# Reading a nanobody interface on Deinococcus glutaredoxin 2

Glutaredoxin 2 from Deinococcus has a single tryptophan in the sequence used here. It sits near the end of a helix, beside loops bearing proline and valine and a second helix rich in leucine and arginine. This surface is the site for our binder, a nanobody. Every structure and outcome below is a computational prediction, judged where the proteins meet, and none is a measurement.

The target: MTDSAAAPLPSTPLIPVFYTRASCKLCQQAEALLRAWEVPFQRVDIAGDEDLIARYGHHVPVLTLPLPGGERTLHRGPLTRSSLPALQLRLIRLRRELSSAPRQLH

The starting nanobody: QVQLVESGGGLVQPGGRLRLSCAASGFTFSIYAMQWYRQSPGTERELVAAIYPGDGATDYGDSVKGRFTISRDNAKTTVYLEMNSLKPEDTATYYCSAVHFVRDYWGRGTQVTVSS

Computed backbone of the complex, before any changes:
């Protein structure tokens, strides 16, 4: 029974995907930072998925964003306290530029 | 639950100044980027200013750089836009926006009119 606000909100959440494995200390540290910063993400343990292990096994932790044109890597490797503000700034600037790209806005 | 409430708009003469405020609630303000956008009838909305969490980096639209200043007060969960040297071209509805990664929230807007 509530109107959601709307036109600028993504109607289908393009939630970042966080690829991890249980024995990865850097992944555990990265996950703790994501949770402390309240980053929405879908957690995917790559164990038991041969394709994900081949793709990400040497790179975890990996954070991606699923886009209509394909999954985009946002970050791979260790996260530090400065990584999240920097990544957020970069993502916001990227989204702004992508929303204007078809019109060649400067 | 999330609220962004803009205030401080109004009618002002060319060359004048205004200060917009956006009071925020319902989220952890200090980790969100805060933005001002504006839109006038018949145009697309455009970025006016953004201020990022952490060290407070900022972005400005080309048409307002040097005249407008964005700032934030995390203790008051409020973002501000100081607007100086106002021009008729600055006439628009000004919207506060809060962004955290892929999540966006928008306020209802406040009208700024610069009379010629």
């Amino acid at each position: 029974m509530t109107d959601s606000a709307a036109a600028p909100l993504p109607s289908t959440p393009l939630i970042p995907v966080f690829y991890t494995r249980a024995s990865c200390k850097l992944c555990q540290q990265a996950e703790a930072l994501l949770r402390a910063w309240e980053v929405p993400f879908q957690r995917v343990d790559i164990a038991g998925d041969e394709d994900l292990i081949a793709r990400y096994g040497h790179h975890v932790p990996v954070l991606t964003l699923p886009l209509p044109g394909g999954e985009r890597t946002l970050h791979r490797g260790p996260l530090t306290r400065s990584s999240l503000p920097a990544l957020q700034l970069r993502l916001i600037r990227l989204r702004r530029e992508l929303s204007s790209a078809p019109r060649q806005l400067h | 639950q999330v609220q962004l409430v803009e205030s401080g708009g109004g009618l002002v003469q060319p060359g004048g100044r205004l200060r917009l405020s956006c009071a925020a609630s319902g989220f952890t303000f200090s980790i969100y980027a805060m933005q001002w956008y504006r839109q006038s009838p018949g145009t697309e909305r455009e970025l006016v200013a953004a201020i990022y969490p952490g060290d407070g980096a900022t972005d400005y639209g080309d048409s307002v750089k040097g005249r407008f200043t964005i700032s934030r007060d995390n203790a008051k969960t409020t973002v501000y836009l100081e607007m100086n040297s106002l021009k008729p071209e600055d006439t628009a509805t000004y919207y506060c926006s809060a962004v955290h990664f892929v999540r966006d929230y928008w306020g209802r807007g406040t009208q700024v009119t610069v009379s010629s």

Residues are numbered sequentially along each chain, without an antibody numbering scheme. Each design is made from, and compared with, the best so far, which we call the template.

## The CDR3 pocket and the arginine-rich helix

At the start, the nanobody's F101, in CDR3, lies in a pocket formed by the target's V39, L87, Q88 and L91. Its Y52, in CDR2, rests against the target's L89 and I92 and hydrogen-bonds to R96.

What happens if we make Y32F in CDR1 together with F101W? Computed binding stays about level, and the template is unchanged. Position 32 only grazes the target's Q88, with or without its hydroxyl. The larger W101 keeps the pocket contacts and also reaches the target's P16, P40 and L63. There seems to be room for a bigger ring, though the pair brings no net gain.

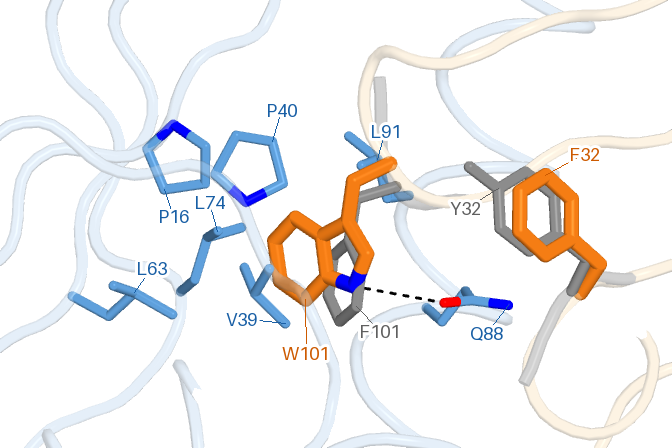
F101W and Y32F near the target's P16, V39, P40, Q88 and L91, with old side chains gray, new ones orange and target residues blue. Each close-up shows one of several predicted models, with close polar atoms joined by dashes; the text counts only contacts that most of the models share.

How about Q35R in CDR1 with Y52L? Computed binding goes down sharply, and no reliable pose emerges. Both original residues hydrogen-bond to the target's R96. An arginine at 35 would face that positive charge, and leucine lacks both the ring and the hydroxyl of Y52, so either edit could be responsible.

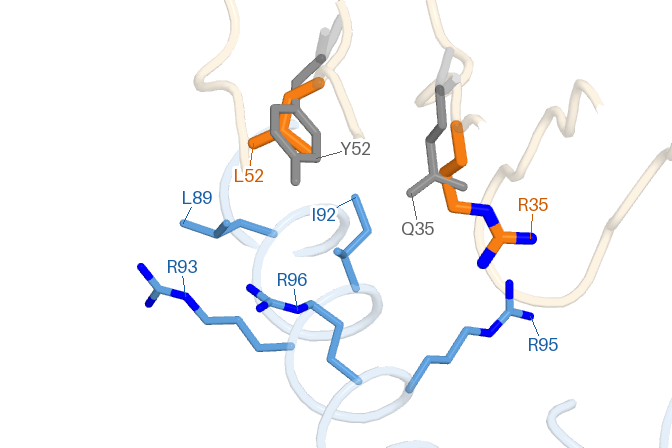
Y52L and Q35R beside the target's L89, I92, R93 and R96.

Suppose we try Y52K, with Y105K in CDR3? Again computed binding drops a long way, and the nanobody cannot be placed with confidence. Its Y105 has no lasting contact to lose. A lysine at 52, however, would bring charge to the target's greasy L89 and I92, close to R93 and R96, which looks like a poor match.

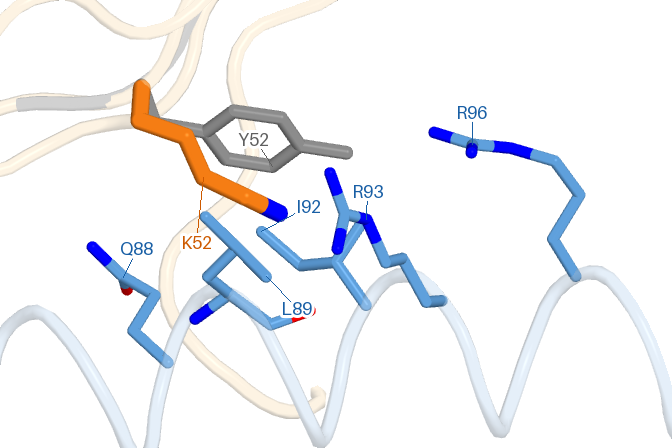
Y52K, laid onto the template's pose, near the target's L89, I92, R93 and R96.

What do A33G in CDR1 and F101L do? They send computed binding far down and leave the pose uncertain. A33 only brushes the target's Q88 and I92, but glycine could loosen the nanobody's backbone. Leucine remains hydrophobic, yet may fill the pocket less well than a flat ring.

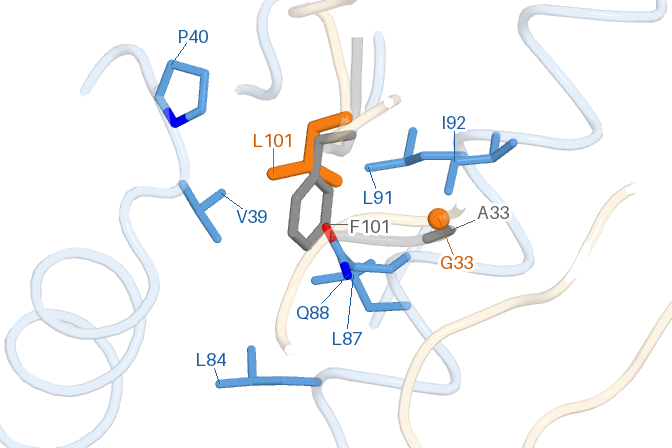
F101L and A33G with the target's V39, L87, Q88, L91 and I92.

## The loop beside the pocket, and the aromatic contacts

What follows from D55T in CDR2 and V102T in CDR3? Computed binding goes up, and this design becomes the template. Position 55 has no steady partner before or after. V102 lay against the target's I15 and P16, whereas T102 touches L14 and P16 and hydrogen-bonds to the L14 backbone. The nanobody's F101 also picks up the target's P40. Threonine keeps valine's shape while adding a hydroxyl, which plausibly suits a loop with exposed backbone, though D55T may contribute too.

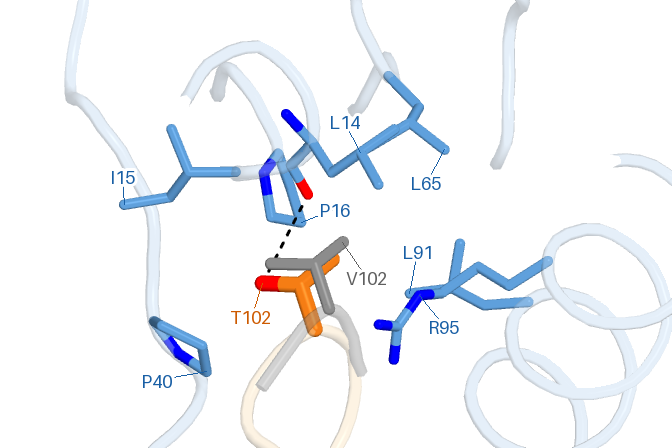
V102T beside the target's L14, I15 and P16.

What if a hydroxyl leaves one ring and joins another, through Y52F and F101Y? The result is a steep fall in computed binding. F52 stays on the target's L89 and I92 but gives up the hydrogen bond to R96. Y101 gains one to the target's L84 backbone, while its own backbone bond to Q88 disappears, as does the bond from the nanobody's T102 to L14. These losses may outweigh the gain.

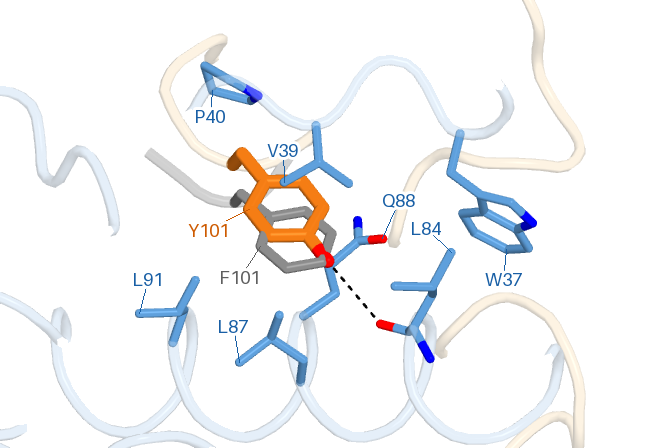
F101Y among the target's V39, P40, L84, L87, Q88 and L91.

And Y52F paired with A33G? Computed binding goes down heavily, with no dependable pose to inspect. The edits remove the hydroxyl that meets the target's R96 and a methyl group near I92. Both designs containing A33G have fared badly, but neither tests it alone.

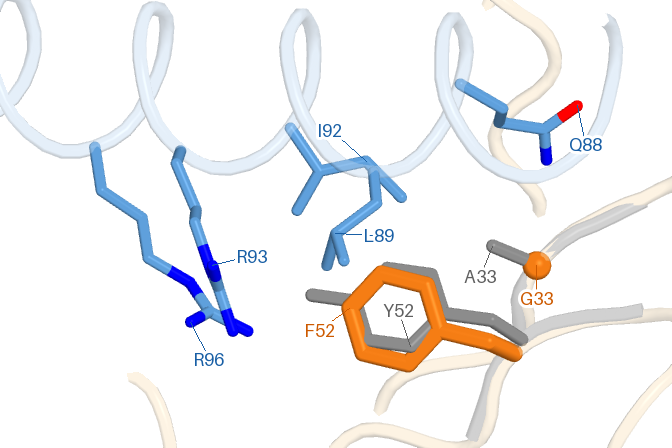
Y52F and A33G near the target's Q88, L89, I92 and R96.

How does Y52F fare alongside A57L, also in CDR2? Here too computed binding is much lower. Leucine at 57 only skims the target's L89, as alanine did. F52 keeps its hydrophobic contacts without the bond to R96, and the nanobody's T102 again loses its bond to the target's L14. Nothing new appears to compensate.

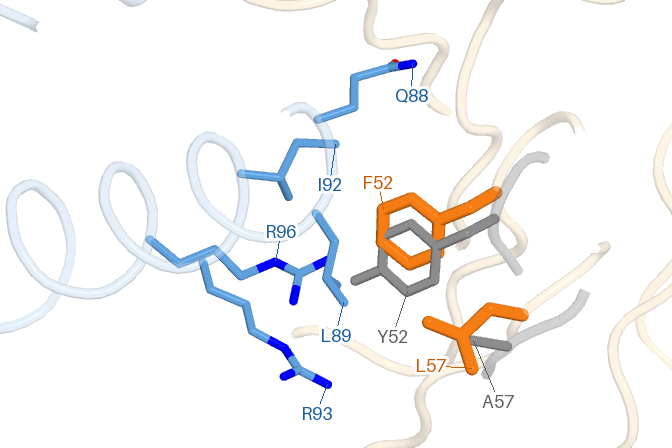
Y52F and A57L beside the target's L89, I92 and R96.

What becomes of the interface with Y52G and F101L? Computed binding plunges, and the prediction settles on no clear pose. Glycine leaves nothing to cover the target's L89 and I92, and leucine takes the ring out of the pocket. Two hydrophobic anchors are probably weakened at once.

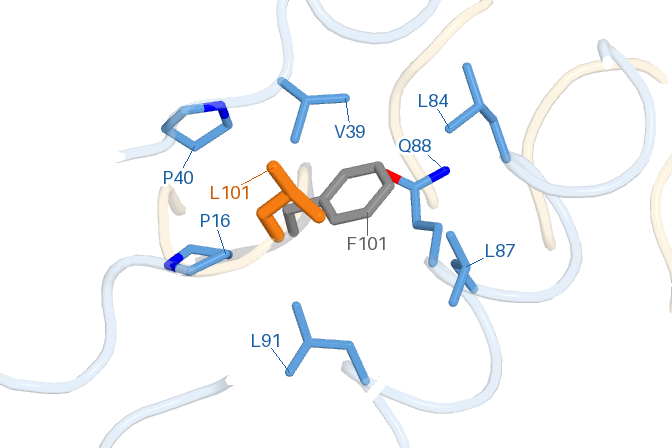
F101L, laid onto the template's pose, among the target's V39, P40, L87, Q88 and L91.

## The region around the target's W37

Where does Y52F lead when combined with G54E in CDR2? Computed binding goes up, giving us a new template. G54 had no steady contact, but E54 hydrogen-bonds to the target's W37 and forms a salt bridge with R81. F52 still covers L89 and I92, while the nanobody's F101 loses its contact with L91 and its backbone bond to Q88. Since Y52F did poorly with its other partners, the glutamate is the likelier source of the gain: its carboxylate suits both an indole NH and an arginine.

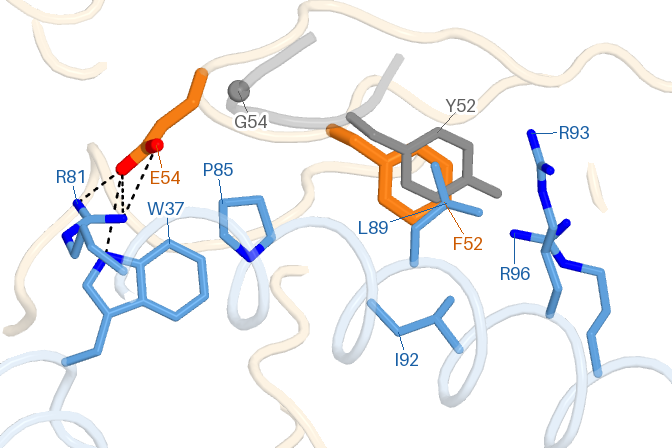
Y52F and G54E with the target's W37, R81, L89, I92 and R96.

What about T28Y in CDR1 with F101M? Computed binding falls a great deal, and the pose shifts. T28 hydrogen-bonded to the target's E38, but Y28 finds no regular partner. M101 touches the target's V39, Q88 and L91 while letting go of W37, P40 and L87, and the nanobody's E54 loses its bridge to R81. A flexible chain may locate CDR3 less firmly than a ring, though the edit at 28 could also move the nanobody.

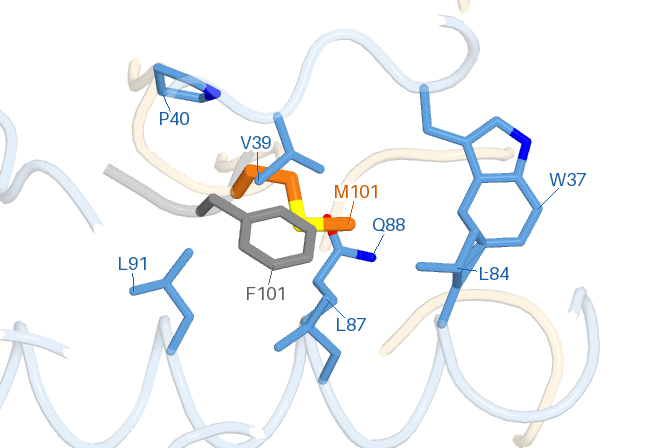
F101M near the target's W37, V39, P40, L87, Q88 and L91.

What do adjacent tyrosines in CDR3, H100Y and F101Y, bring? Computed binding rises, and the template now carries both. Y100 keeps histidine's hydrogen bond to the target's W37 backbone, but loses the packing against W37 and the bond to Q88. Y101 bonds to the target's L84 backbone and regains L91 and the backbone bond to Q88, giving up W37 and a backbone bond to R95.

The pose shifts as well. The nanobody's E54 now touches the target's P85 and its T102 meets P40 and R95, while its T28 and I31 leave E38. F101Y was part of a much poorer design earlier, so its value seems to depend on its neighbours and the pose.

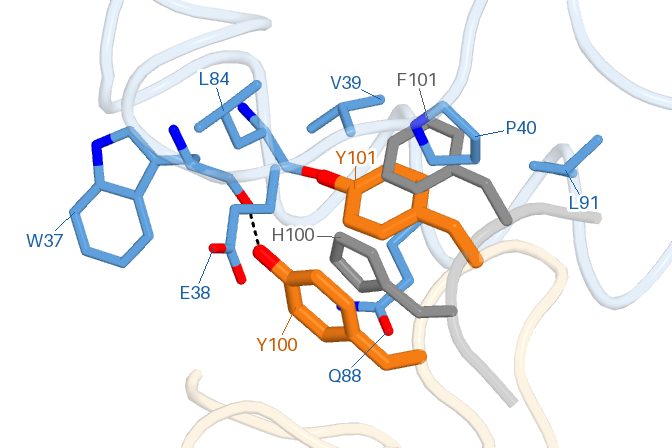
F101Y and H100Y with the target's W37, V39, P40, L84, Q88 and L91.

## The CDR3 tip

What is the effect of Y100Q and Y101I? A large drop in computed binding follows, with no trustworthy pose. Glutamine could in principle still bond to the target's W37 backbone. Isoleucine, short and branched, cannot supply the hydroxyl that meets L84 and probably fills the pocket poorly.

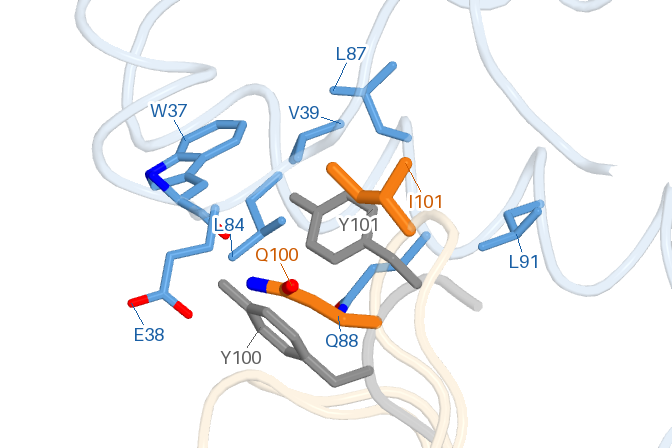
Y101I and Y100Q near the target's W37, V39, L84, L87 and L91.

And if the edits are Y100I and Y101G? Computed binding goes far down, and the placement is again uncertain. Isoleucine has no polar group to offer the target's W37 backbone, and glycine would leave the pocket between V39, L87 and L91 empty.

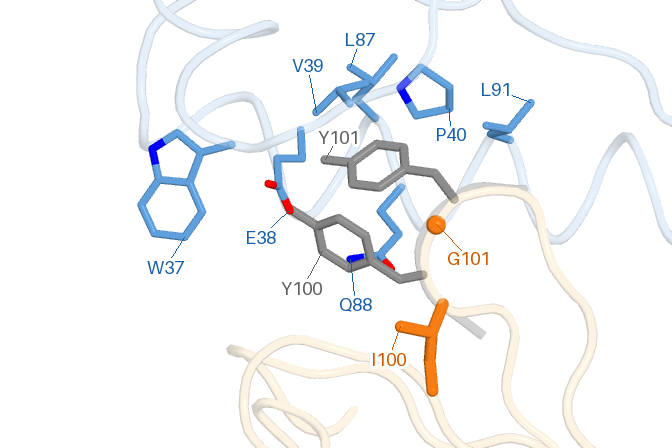
Y101G and Y100I, laid onto the template's pose, near the target's W37, V39, L87 and L91.

How do Y101K and R103S, both in the nanobody's CDR3, play out? Computed binding sinks steeply, without a convincing pose. The nanobody's R103 makes only glancing contact with the target's E38. The lysine is the stronger suspect, because burying a charge among valine and leucine side chains is costly.

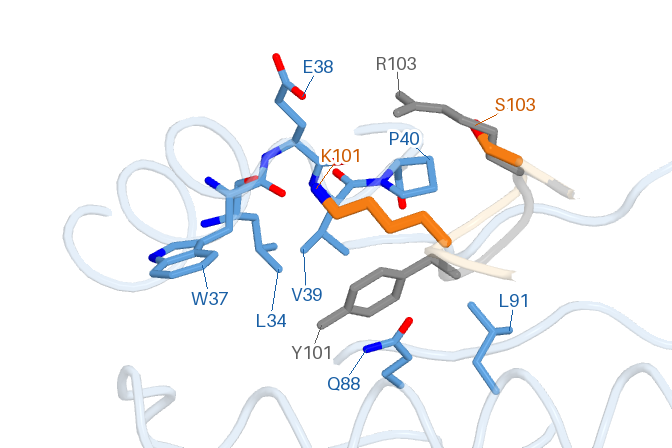
Y101K and R103S, laid onto the template's pose, near the target's E38, V39, P40 and L91.

What do we get from Y101F with T102I? Computed binding goes down by a wide margin, and the pose moves. F101 stays in the pocket but loses the target's P40 and the hydrogen bond to L84. I102 keeps threonine's contacts with the target's I15, P40 and R95 and adds L91, while the nanobody's E54 parts from R81. Lost polar contacts may explain the drop, but the edits cannot be separated.

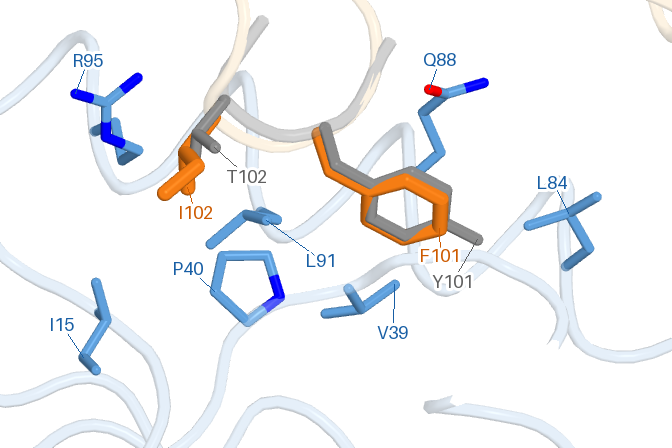
Y101F and T102I with the target's I15, V39, P40, L84, L91 and R95.

## What this target wants

The best design carries Y52F, G54E, D55T, H100Y, F101Y and V102T. Its computed binding is far above that of the start, and its interface is predicted with confidence.

Its sequence: QVQLVESGGGLVQPGGRLRLSCAASGFTFSIYAMQWYRQSPGTERELVAAIFPETGATDYGDSVKGRFTISRDNAKTTVYLEMNSLKPEDTATYYCSAVYYTRDYWGRGTQVTVSS

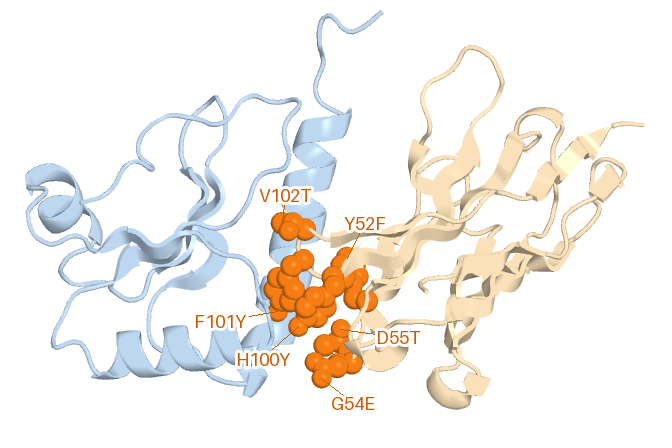
The whole final complex, with the target pale blue, the nanobody pale orange and side chains that differ from the start as orange spheres.

The predictions favor an aromatic ring at nanobody position 101, in the pocket formed by the target's V39, P40, L87, Q88 and L91. Tyrosine suits it when paired with Y100, which bonds to the target's W37 backbone. They also favor threonine at 102 beside the target's I15, and a ring at 52 over L89 and I92.

Around these hydrophobic contacts, the models favor acidic and polar partners for the target's arginines: the nanobody's E54 for R81, and its unedited D59 for R93 and R96, with Q35 also meeting R96.

The predictions argue against non-aromatic residues at 52 or 101, positive charge near the target's R96, and removing the hydroxyl at 52 without a compensating contact. Because the edits all came in pairs, these preferences are inferences, and whether any design really binds remains unknown.